The surface covered by this minibinder was a mostly helical face of the Spx/MgsR family RNA polymerase-binding regulatory protein from Lactococcus. There, several helices and their connecting loops presented greasy side chains among acidic and basic ones.

Target sequence: MIRVFKNRSYNFAIERIKKLFDDYHVSYEILTPTRLKREYILHILKISDNGFEQIMVSKMKGKKLYDQVFGDEDIEKFTVNEMIDILLINPRLIKTPIIFNDTQLLVGYDPDGIRLFLPRIRQRHFKVQQEGRAK

Starting binder sequence: SEERKREVRRRFREFLRPLLSAISSGGGSEERIKRLNRGLIRMIREFRRVGASDEAFEEIFREVREEERERRR

Co-folded model of the target and the binder:
């Protein structure tokens, strides 16, 4: 099952993703913050290359939000469970869109990367994508 | 102990309510939200230190979110 995480705001990239999947008859589910679950974040972290750094808004671009949530706290001292708790309560800390299935993850809108979720392109590009990110 | 877990869950609920209310109202005062998040972070650490489960976290979060929705009707 392909899932697309979005915040509550209208997002042009989300609408383009939805149109692409609809045009290719790809099944997907939209996840809003209220439908976000711990199991989804755990799965995303498991298949990610860089864990929280990959899925959280950057400290530089999100300085105000980081100050509001963390203040002077050392983020590296939180356990994985504590960080997931914080993300569930403060989902604006999570980048959008996030597109994922059982094995693949795309954070942010990337027209080239999104094709990996299409039936034919996904199969042909699978090995190249994994080597480019995992290495 | 079960008594300690019950008290920590109650306090977690108490910190979560004003935070979700402030977020729902469009971001309220930055200083209030920052203070609430400091308290919540401390409660999350205590919540996990006493061995509270993921299910307990999600139950409380769901309950408080639903309370906030009813209050705003």
């Amino acid at each position: 099952m392909i899932r697309v995480f979005k915040n509550r705001s209208y997002n042009f990239a989300i609408e383009r993703i939805k149109k692409l999947f609809d045009d290719y008859h790809v099944s997907y589910e939209i996840l809003t913050p209220t439908r976000l679950k711990r199991e989804y974040i755990l799965h995303i972290l498991k298949i990610s290359d860089n864990g929280f750094e990959q899925i959280m808004v950057s400290k530089m671009k999100g300085k105000k939000l980081y100050d509001q949530v963390f203040g002077d706290e050392d983020i590296e001292k939180f356990t994985v469970n504590e960080m997931i708790d914080i993300l569930l309560i403060n989902p604006r800390l999570i980048k959008t869109p996030i597109i994922f299935n059982d094995t693949q993850l795309l954070v942010g809108y990337d027209p080239d990367g999104i094709r990996l979720f299409l039936p034919r392109i996904r199969q042909r590009h699978f090995k190249v994508q994994q080597e480019g990110r995992a290495k | 102990s079960e008594e300690r877990k019950r008290e920590v869950r109650r306090r977690f609920r108490e910190f979560l309510r004003p935070l979700l209310s402030a977020i729902s109202s469009g971001g309220g005062s930055e200083e209030r939200i920052k203070r609430l998040n400091r308290g919540l972070i401390r409660m999350i650490r205590e919540f996990r230190r006493v061995g509270a489960s993921d299910e307990a976290f999600e139950e409380i979060f769901r309950e408080v979110r639903e309370e906030e929705r009813e209050r705003r009707r």

The binder had 73 residues and three helices. Helix 1 touched the target's I89, helix 2 ran across the target from K64 past F70 and F78 to D85, and helix 3 met the target's T34, R38, L88 and I89. Each variant was built on the best design so far, called the incumbent, and compared with it. No experiments stand behind these structures or binding outcomes; all were computed.

## Variant 1: I41E

With I41E, the binder was predicted to fall far short of the incumbent. In the middle of helix 2, I41 had rested against the target's F70 and F78, whereas the glutamate variant had no reliable bound position. Pushing a charge against two aromatic rings probably cost both hydrophobic contact and hydration. I41 stayed.

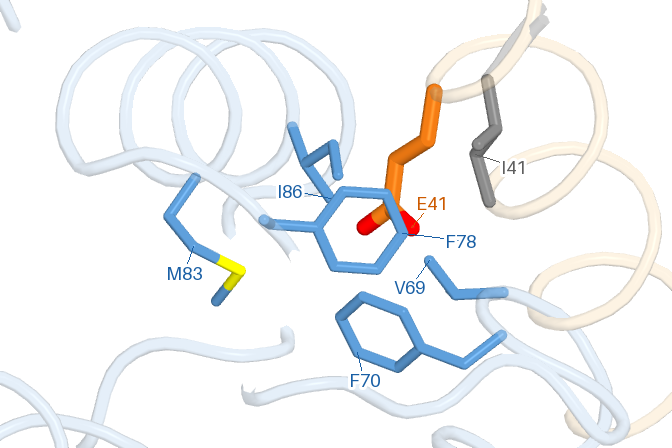
I41E laid onto the earlier design's pose, with the old side chain gray, the new one orange and target residues, including F70 and F78, blue. Here and below, any dashes link polar atoms that lie close in one sampled model; the description keeps to bonds found in a majority of the models.

## Variant 2: F12W/K34R

The computed effect of F12W/K34R was unfavorable for binding. F12 in helix 1 had touched the target's I89, and K34 in helix 2 had paired with the target's D67 while lying against Q68. Both replacements kept the general chemistry but added bulk, which may have fitted poorly. The new complex was too uncertain to tell, and neither was kept.

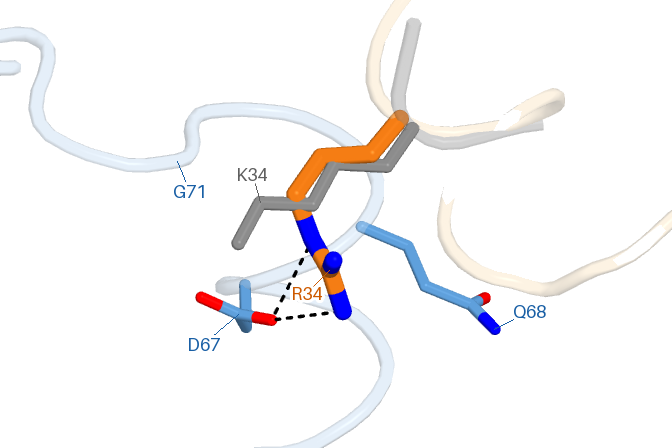
K34R beside the target's D67, Q68 and G71.

## Variant 3: N37G/R65K

After N37G/R65K, the binder showed a predicted loss in affinity. Both original side chains had hydrogen-bonded to the target's backbone, N37 from helix 2 to Q68 and R65 from helix 3 to T34. Glycine has no side chain and loosens helices, while lysine offers fewer hydrogen-bonding options than arginine. Either could explain why this rejected variant lacked a convincing placement.

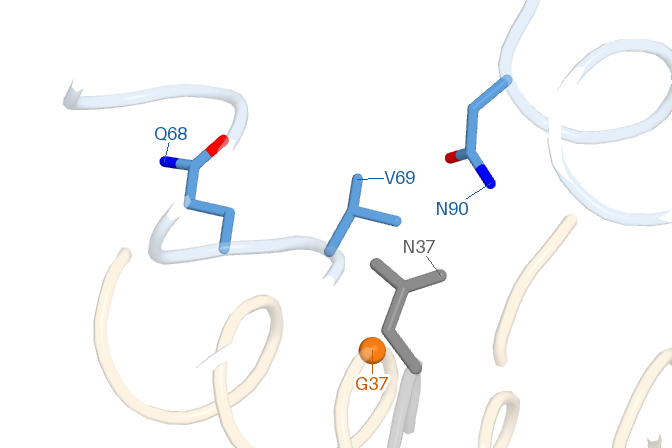
N37G with the target's Q68, V69 and N90.

## Variant 4: L16V/L19R

The modelled interaction of the L16V/L19R variant lost strength against the incumbent. On helix 1, L16 had leaned on the target's I89, which L19 only grazed. No dependable complex emerged, but a shorter, less helix-friendly valine and a new charge could each have been unwelcome beside an isoleucine. Both leucines remained.

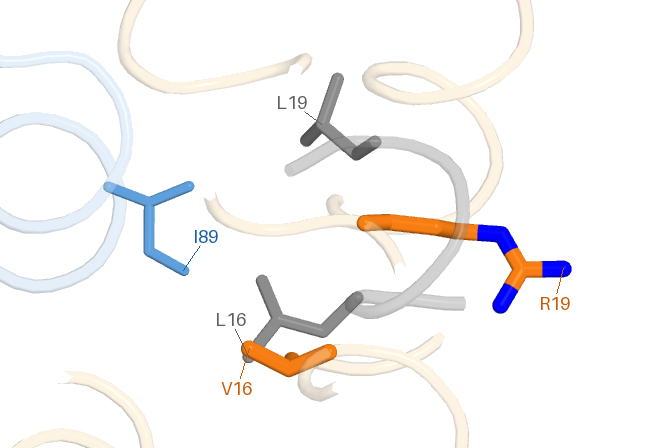
L16V and L19R near the target's I89.

## Variant 5: F57H

The F57H variant showed poorer predicted binding. From helix 3, F57 had covered the target's D85, L88 and I89, and with histidine there the binder's position became uncertain. The smaller, more polar ring probably could not supply the same hydrophobic surface. The starting design remained the incumbent.

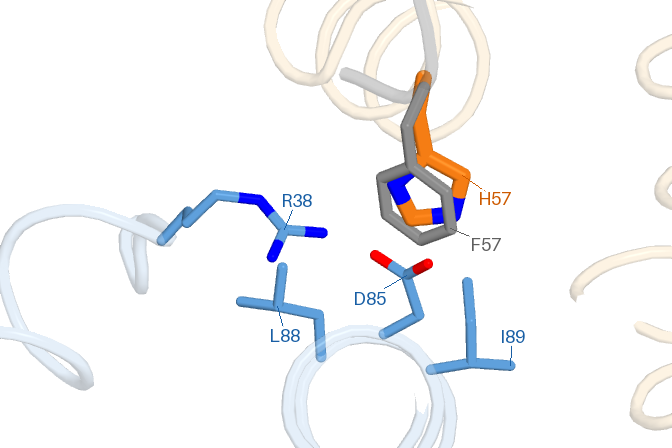
F57H among the target's R38, D85, L88 and I89.

## Variant 6: F61H

With F61H, the binder was predicted to outperform the incumbent by a wide margin. One turn along helix 3 from F57, the new histidine lay against the target's L88 and I89, just as phenylalanine had. Those contacts did not explain the gain, though a compact, partly polar ring may have suited this spot better. H61 was carried forward.

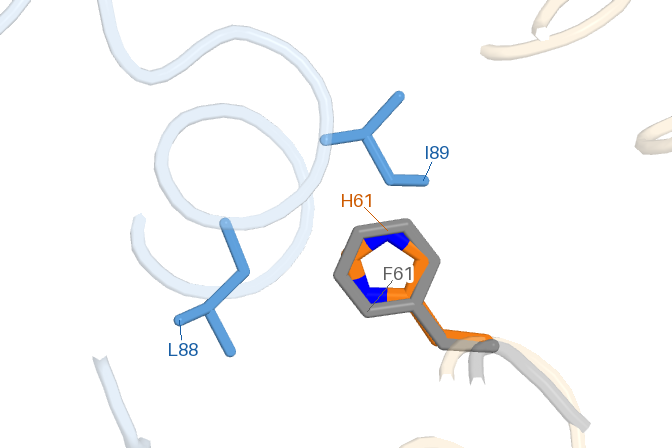
F61H beside the target's L88 and I89.

## Variant 7: R38K/R45K

The modelled effect of R38K/R45K, both in helix 2, was favorable for binding. The binder's R38 had hydrogen-bonded to the backbone of the target's D67 and V69, while its lysine replacement made no lasting contact. K45 preserved arginine's salt bridge to the target's E73 and its contact with F78. Why giving up hydrogen bonds should help was unclear, but both lysines joined the incumbent.

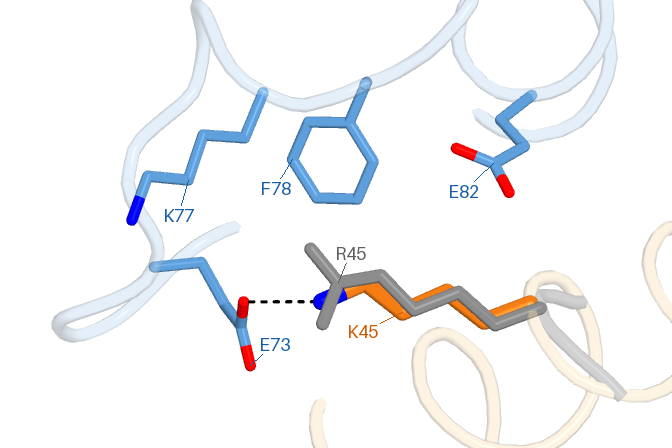
R45K with the target's E73, K77, F78 and E82.

## Variant 8: N37D/F57L

After N37D/F57L, predicted affinity dropped sharply, and the binder had no trustworthy placement. N37 had hydrogen-bonded to the target's Q68 backbone and N90, and aspartate would lack its amide donor while adding a charge. Leucine at binder position 57 removed the broad ring facing the target's D85, L88 and I89. Either loss might have mattered, and the pair was dropped.

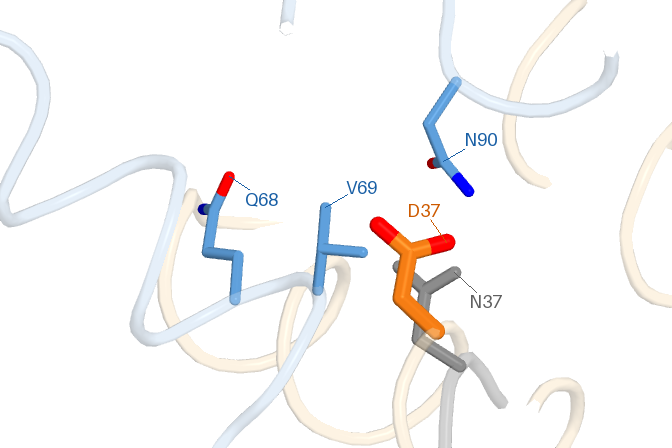
N37D laid onto the earlier design's pose, near the target's Q68, V69 and N90.

## Variant 9: K45R

With K45R, the binder was predicted to roughly match the incumbent. Arginine, like lysine, paired with the target's E73 and lay along F78, so either long, positive side chain seemed adequate. Because this reversal left the binder's K38 in place, it also pointed to R38K as the source of the gain in variant 7. The incumbent kept K45.

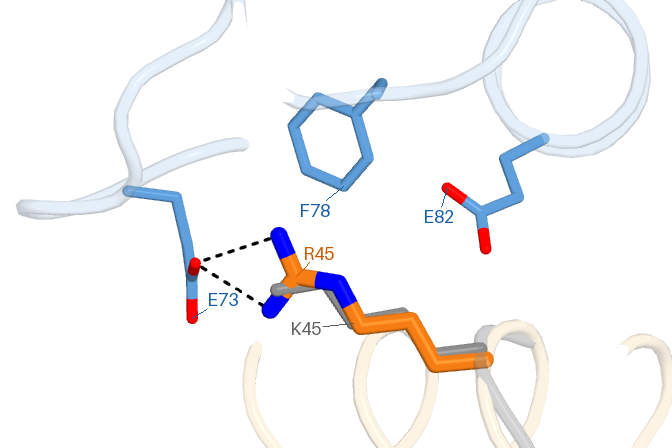
K45R beside the target's E73, F78 and E82.

## Variant 10: H61Y

H61Y was computed to be unfavorable for binding. Tyrosine retained histidine's contacts with the target's L88 and I89 and even added a hydrogen bond to the L88 backbone. Histidine had now beaten both phenylalanine and tyrosine, suggesting that its smaller ring counted for more than an extra bond. H61 stayed.

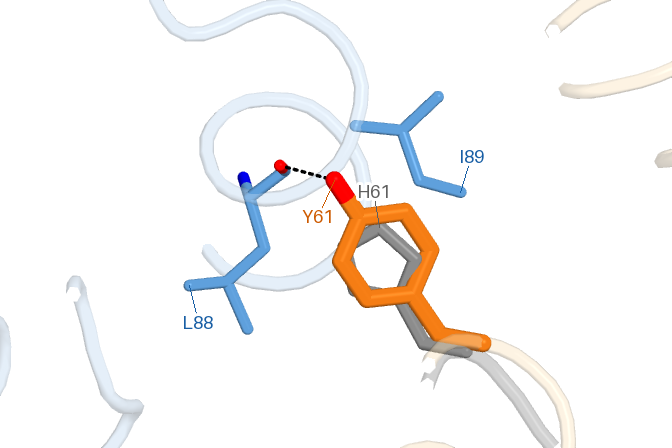
H61Y against the target's L88 and I89.

## Variant 11: L16A

After L16A, the binder showed a large predicted loss in affinity. Leucine had reached from helix 1 to the target's I89, but alanine made no sustained contact. On helix 3, F57 also left the target's L88, while E58 met the target's R38. Leucine's bulk probably helped both to cover the target and to position the binder's helices, and it was retained.

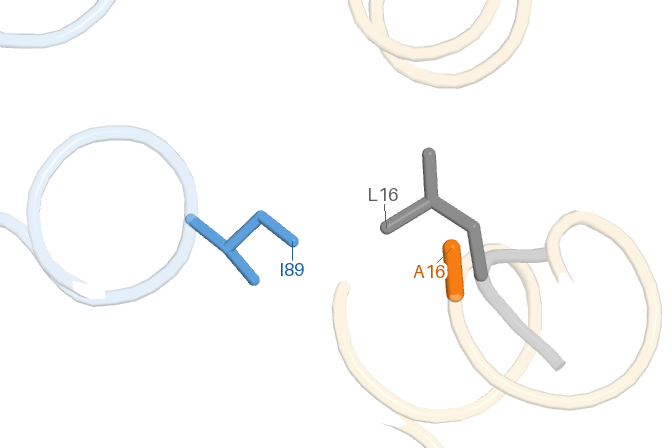
L16A facing the target's I89.

## Variant 12: I41R/I44E

The modelled interaction of the I41R/I44E variant was far weaker than the incumbent's. On helix 2, I41 had nestled among the target's F70, E73, F78 and I86, and I44 against its E82, D85 and I86. The variant could not be placed reliably. It probably suffered from putting one charge against aromatic rings, another beside two like-charged acids, or both. The isoleucines stayed.

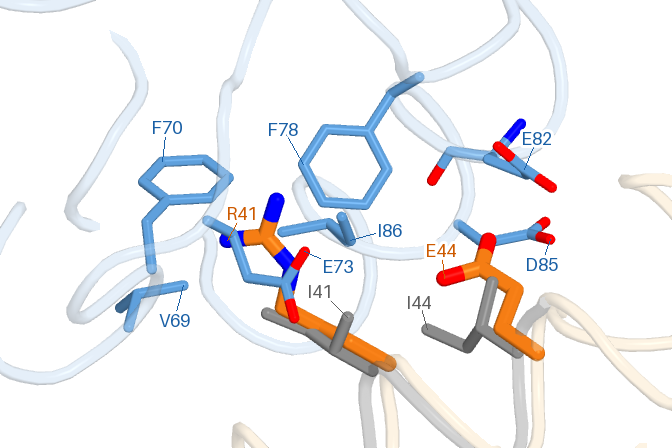
I41R and I44E laid onto the earlier design's pose, with target residues including F70, F78, E82 and D85.

## Variant 13: E30D/D54P

The E30D/D54P variant showed poorer predicted binding. In helix 2, the shorter D30 traded a salt bridge with the target's K64 for a hydrogen bond to Q68. In helix 3, P54 still touched the target's R38 but could not pair with its charge as aspartate had. The binder's I44 also lost the target's I86. Weakened charge pairing was a plausible cause, and the variant was set aside.

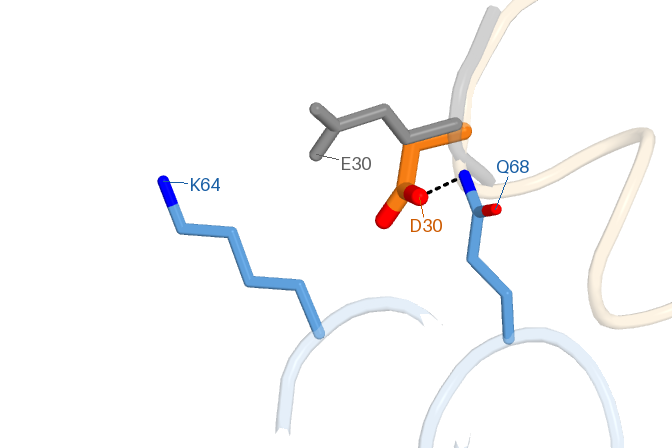
E30D with the target's K64 and Q68.

## Variant 14: E30Q/K45R

With E30Q/K45R, the binder stood about level with the incumbent in predicted binding. Q30 gave up the salt bridge to the target's K64 and merely brushed Q68, while R45 maintained the contacts with the target's E73 and F78. Since K45R alone had been neutral, the bridge from E30 appeared dispensable. The incumbent was unchanged.

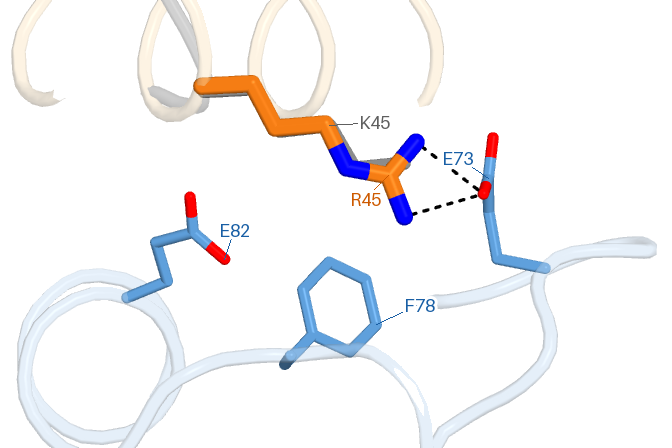
K45R near the target's E73, F78 and E82.

## Variant 15: I23L

The computed effect of I23L was favorable for binding. Before and after, this helix 1 position only skimmed the target's I89 and N90, so the contacts offered no explanation. Leucine generally suits a helix better than isoleucine does and may have steadied the binder itself. L23 was carried forward.

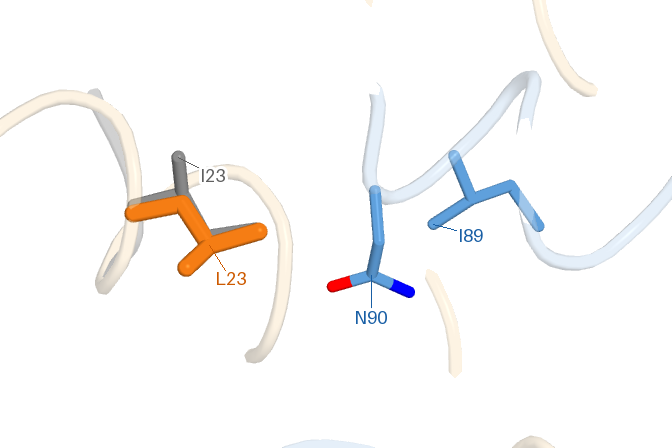
I23L near the target's I89 and N90.

## Variant 16: D54P/E58D

After D54P/E58D, the binder showed a predicted gain in affinity. P54 again gave up the salt bridge to the target's R38, resting against that residue and N81. This time D58, a turn along helix 3, supplied a bridge to the same arginine, which E58 had scarcely reached. The binder's L19 also settled onto the target's I89.

Relocating the bridge may explain why proline fared better here than in variant 13, even though D58 sat near the target's like-charged D85 and some packing was lost elsewhere. Neither replacement was tested alone, and both were kept.

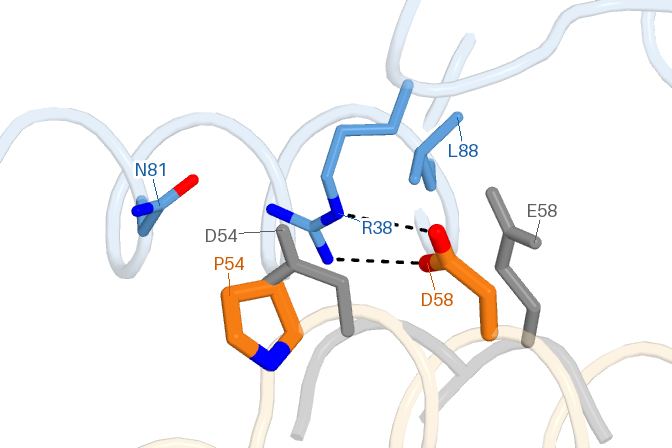
D54P and E58D with the target's R38, N81 and L88.

## Variant 17: F15V/G28A

The modelled interaction of the F15V/G28A variant gained strength over the incumbent. Neither position 15 in helix 1 nor position 28 in the following loop held on to the target, before or after. Elsewhere, the binder's E30 picked up contact with the target's Q68, and its R48 with the target's E82. The benefit was presumably indirect, perhaps a shift in how helix 2 sat. Both replacements entered the incumbent.

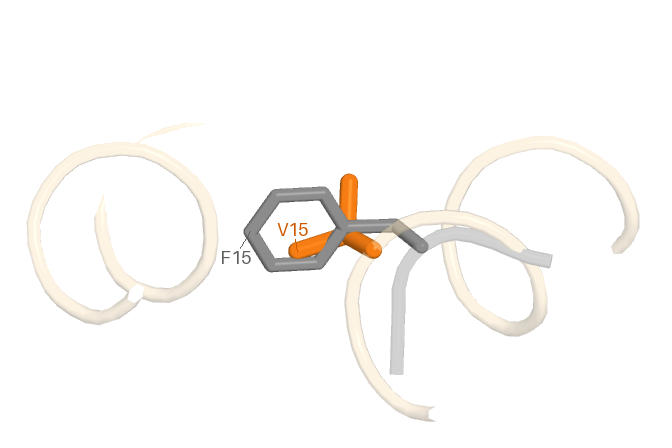
F15V, with no target residue close enough to be drawn.

## Variant 18: I44Y/F57Y

The I44Y/F57Y variant showed much poorer predicted binding. Y44 kept isoleucine's contacts with the target's E82 and D85, reached I86 and hydrogen-bonded to D85. Y57 exchanged the target's I89 for N81. Meanwhile, the binder's N37 lost its hydrogen bond to the target's N90, and P54 and H61 slipped off the target's R38 and L88, respectively. The added bulk may have disturbed the wider fit, and the pair was rejected.

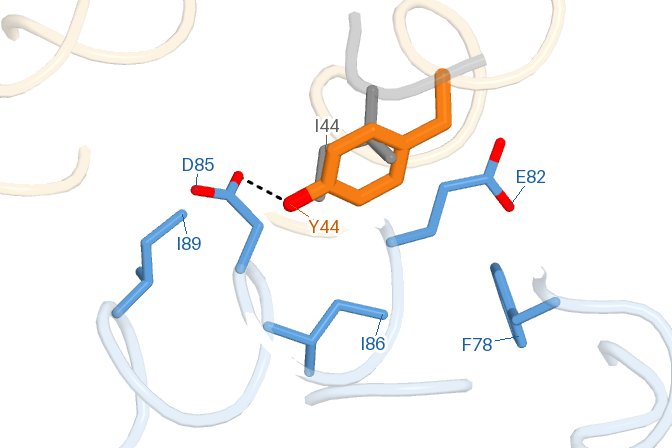
I44Y among the target's F78, E82, D85, I86 and I89.

## Variant 19: F57Y

With F57Y alone, the binder was predicted to roughly equal the incumbent. Tyrosine stayed against the target's D85 and hydrogen-bonded to its backbone, perhaps offsetting the lost contact with I89. This tolerance implicated I44Y, alone or in combination with Y57, in the preceding loss. F57 remained.

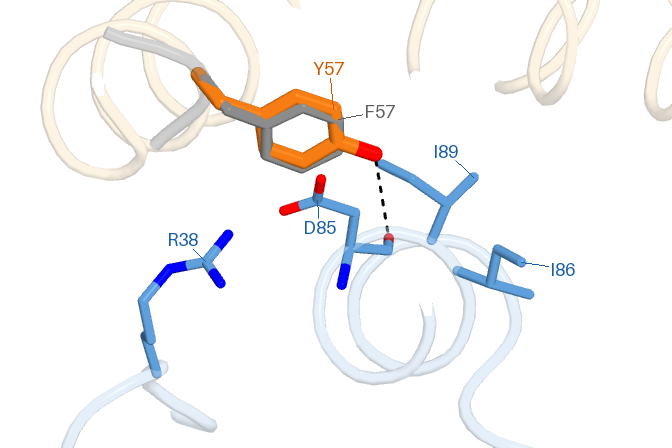
F57Y with the target's R38, D85, I86 and I89.

## The final design

The best design was variant 17, which carried F15V/I23L/G28A/R38K/R45K/D54P/E58D/F61H. It was predicted to bind far better than the start, with a confidently modelled interface.

Final binder sequence: SEERKREVRRRFREVLRPLLSALSSGGASEERIKRLNKGLIRMIKEFRRVGASPEAFDEIHREVREEERERRR

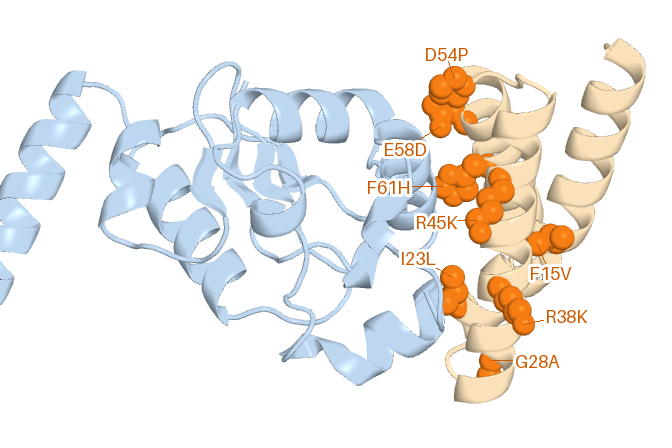
The whole final complex, with the target pale blue, the binder pale orange and side chains that differ from the start as orange spheres.

## What this target wanted

The predictions favored a hydrophobic center: binder I41 against the target's F70 and F78, I44 alongside its E82 and D85, and the binder's L16, L19 and L40 around the target's I89. On helix 3, they favored a six-membered aromatic ring at position 57, but histidine over either larger ring at 61.

Around that center, the best model kept hydrogen bonds from binder N37 and R65 to the target's backbone, although neither residue was tested alone. It also set binder K34, K45 and R48 opposite the target's acidic D67, E73 and E82, and binder D58 opposite the target's R38. Arginine served about as well at binder position 45, lysine seemed preferable at 38, and leucine beat isoleucine at 23.

The predictions argued most clearly against putting a charge at binder position 41, trimming L16 to alanine or placing histidine at 57. Paired replacements also cautioned against an acid or a bulky ring at binder position 44, and against giving up the amide at 37.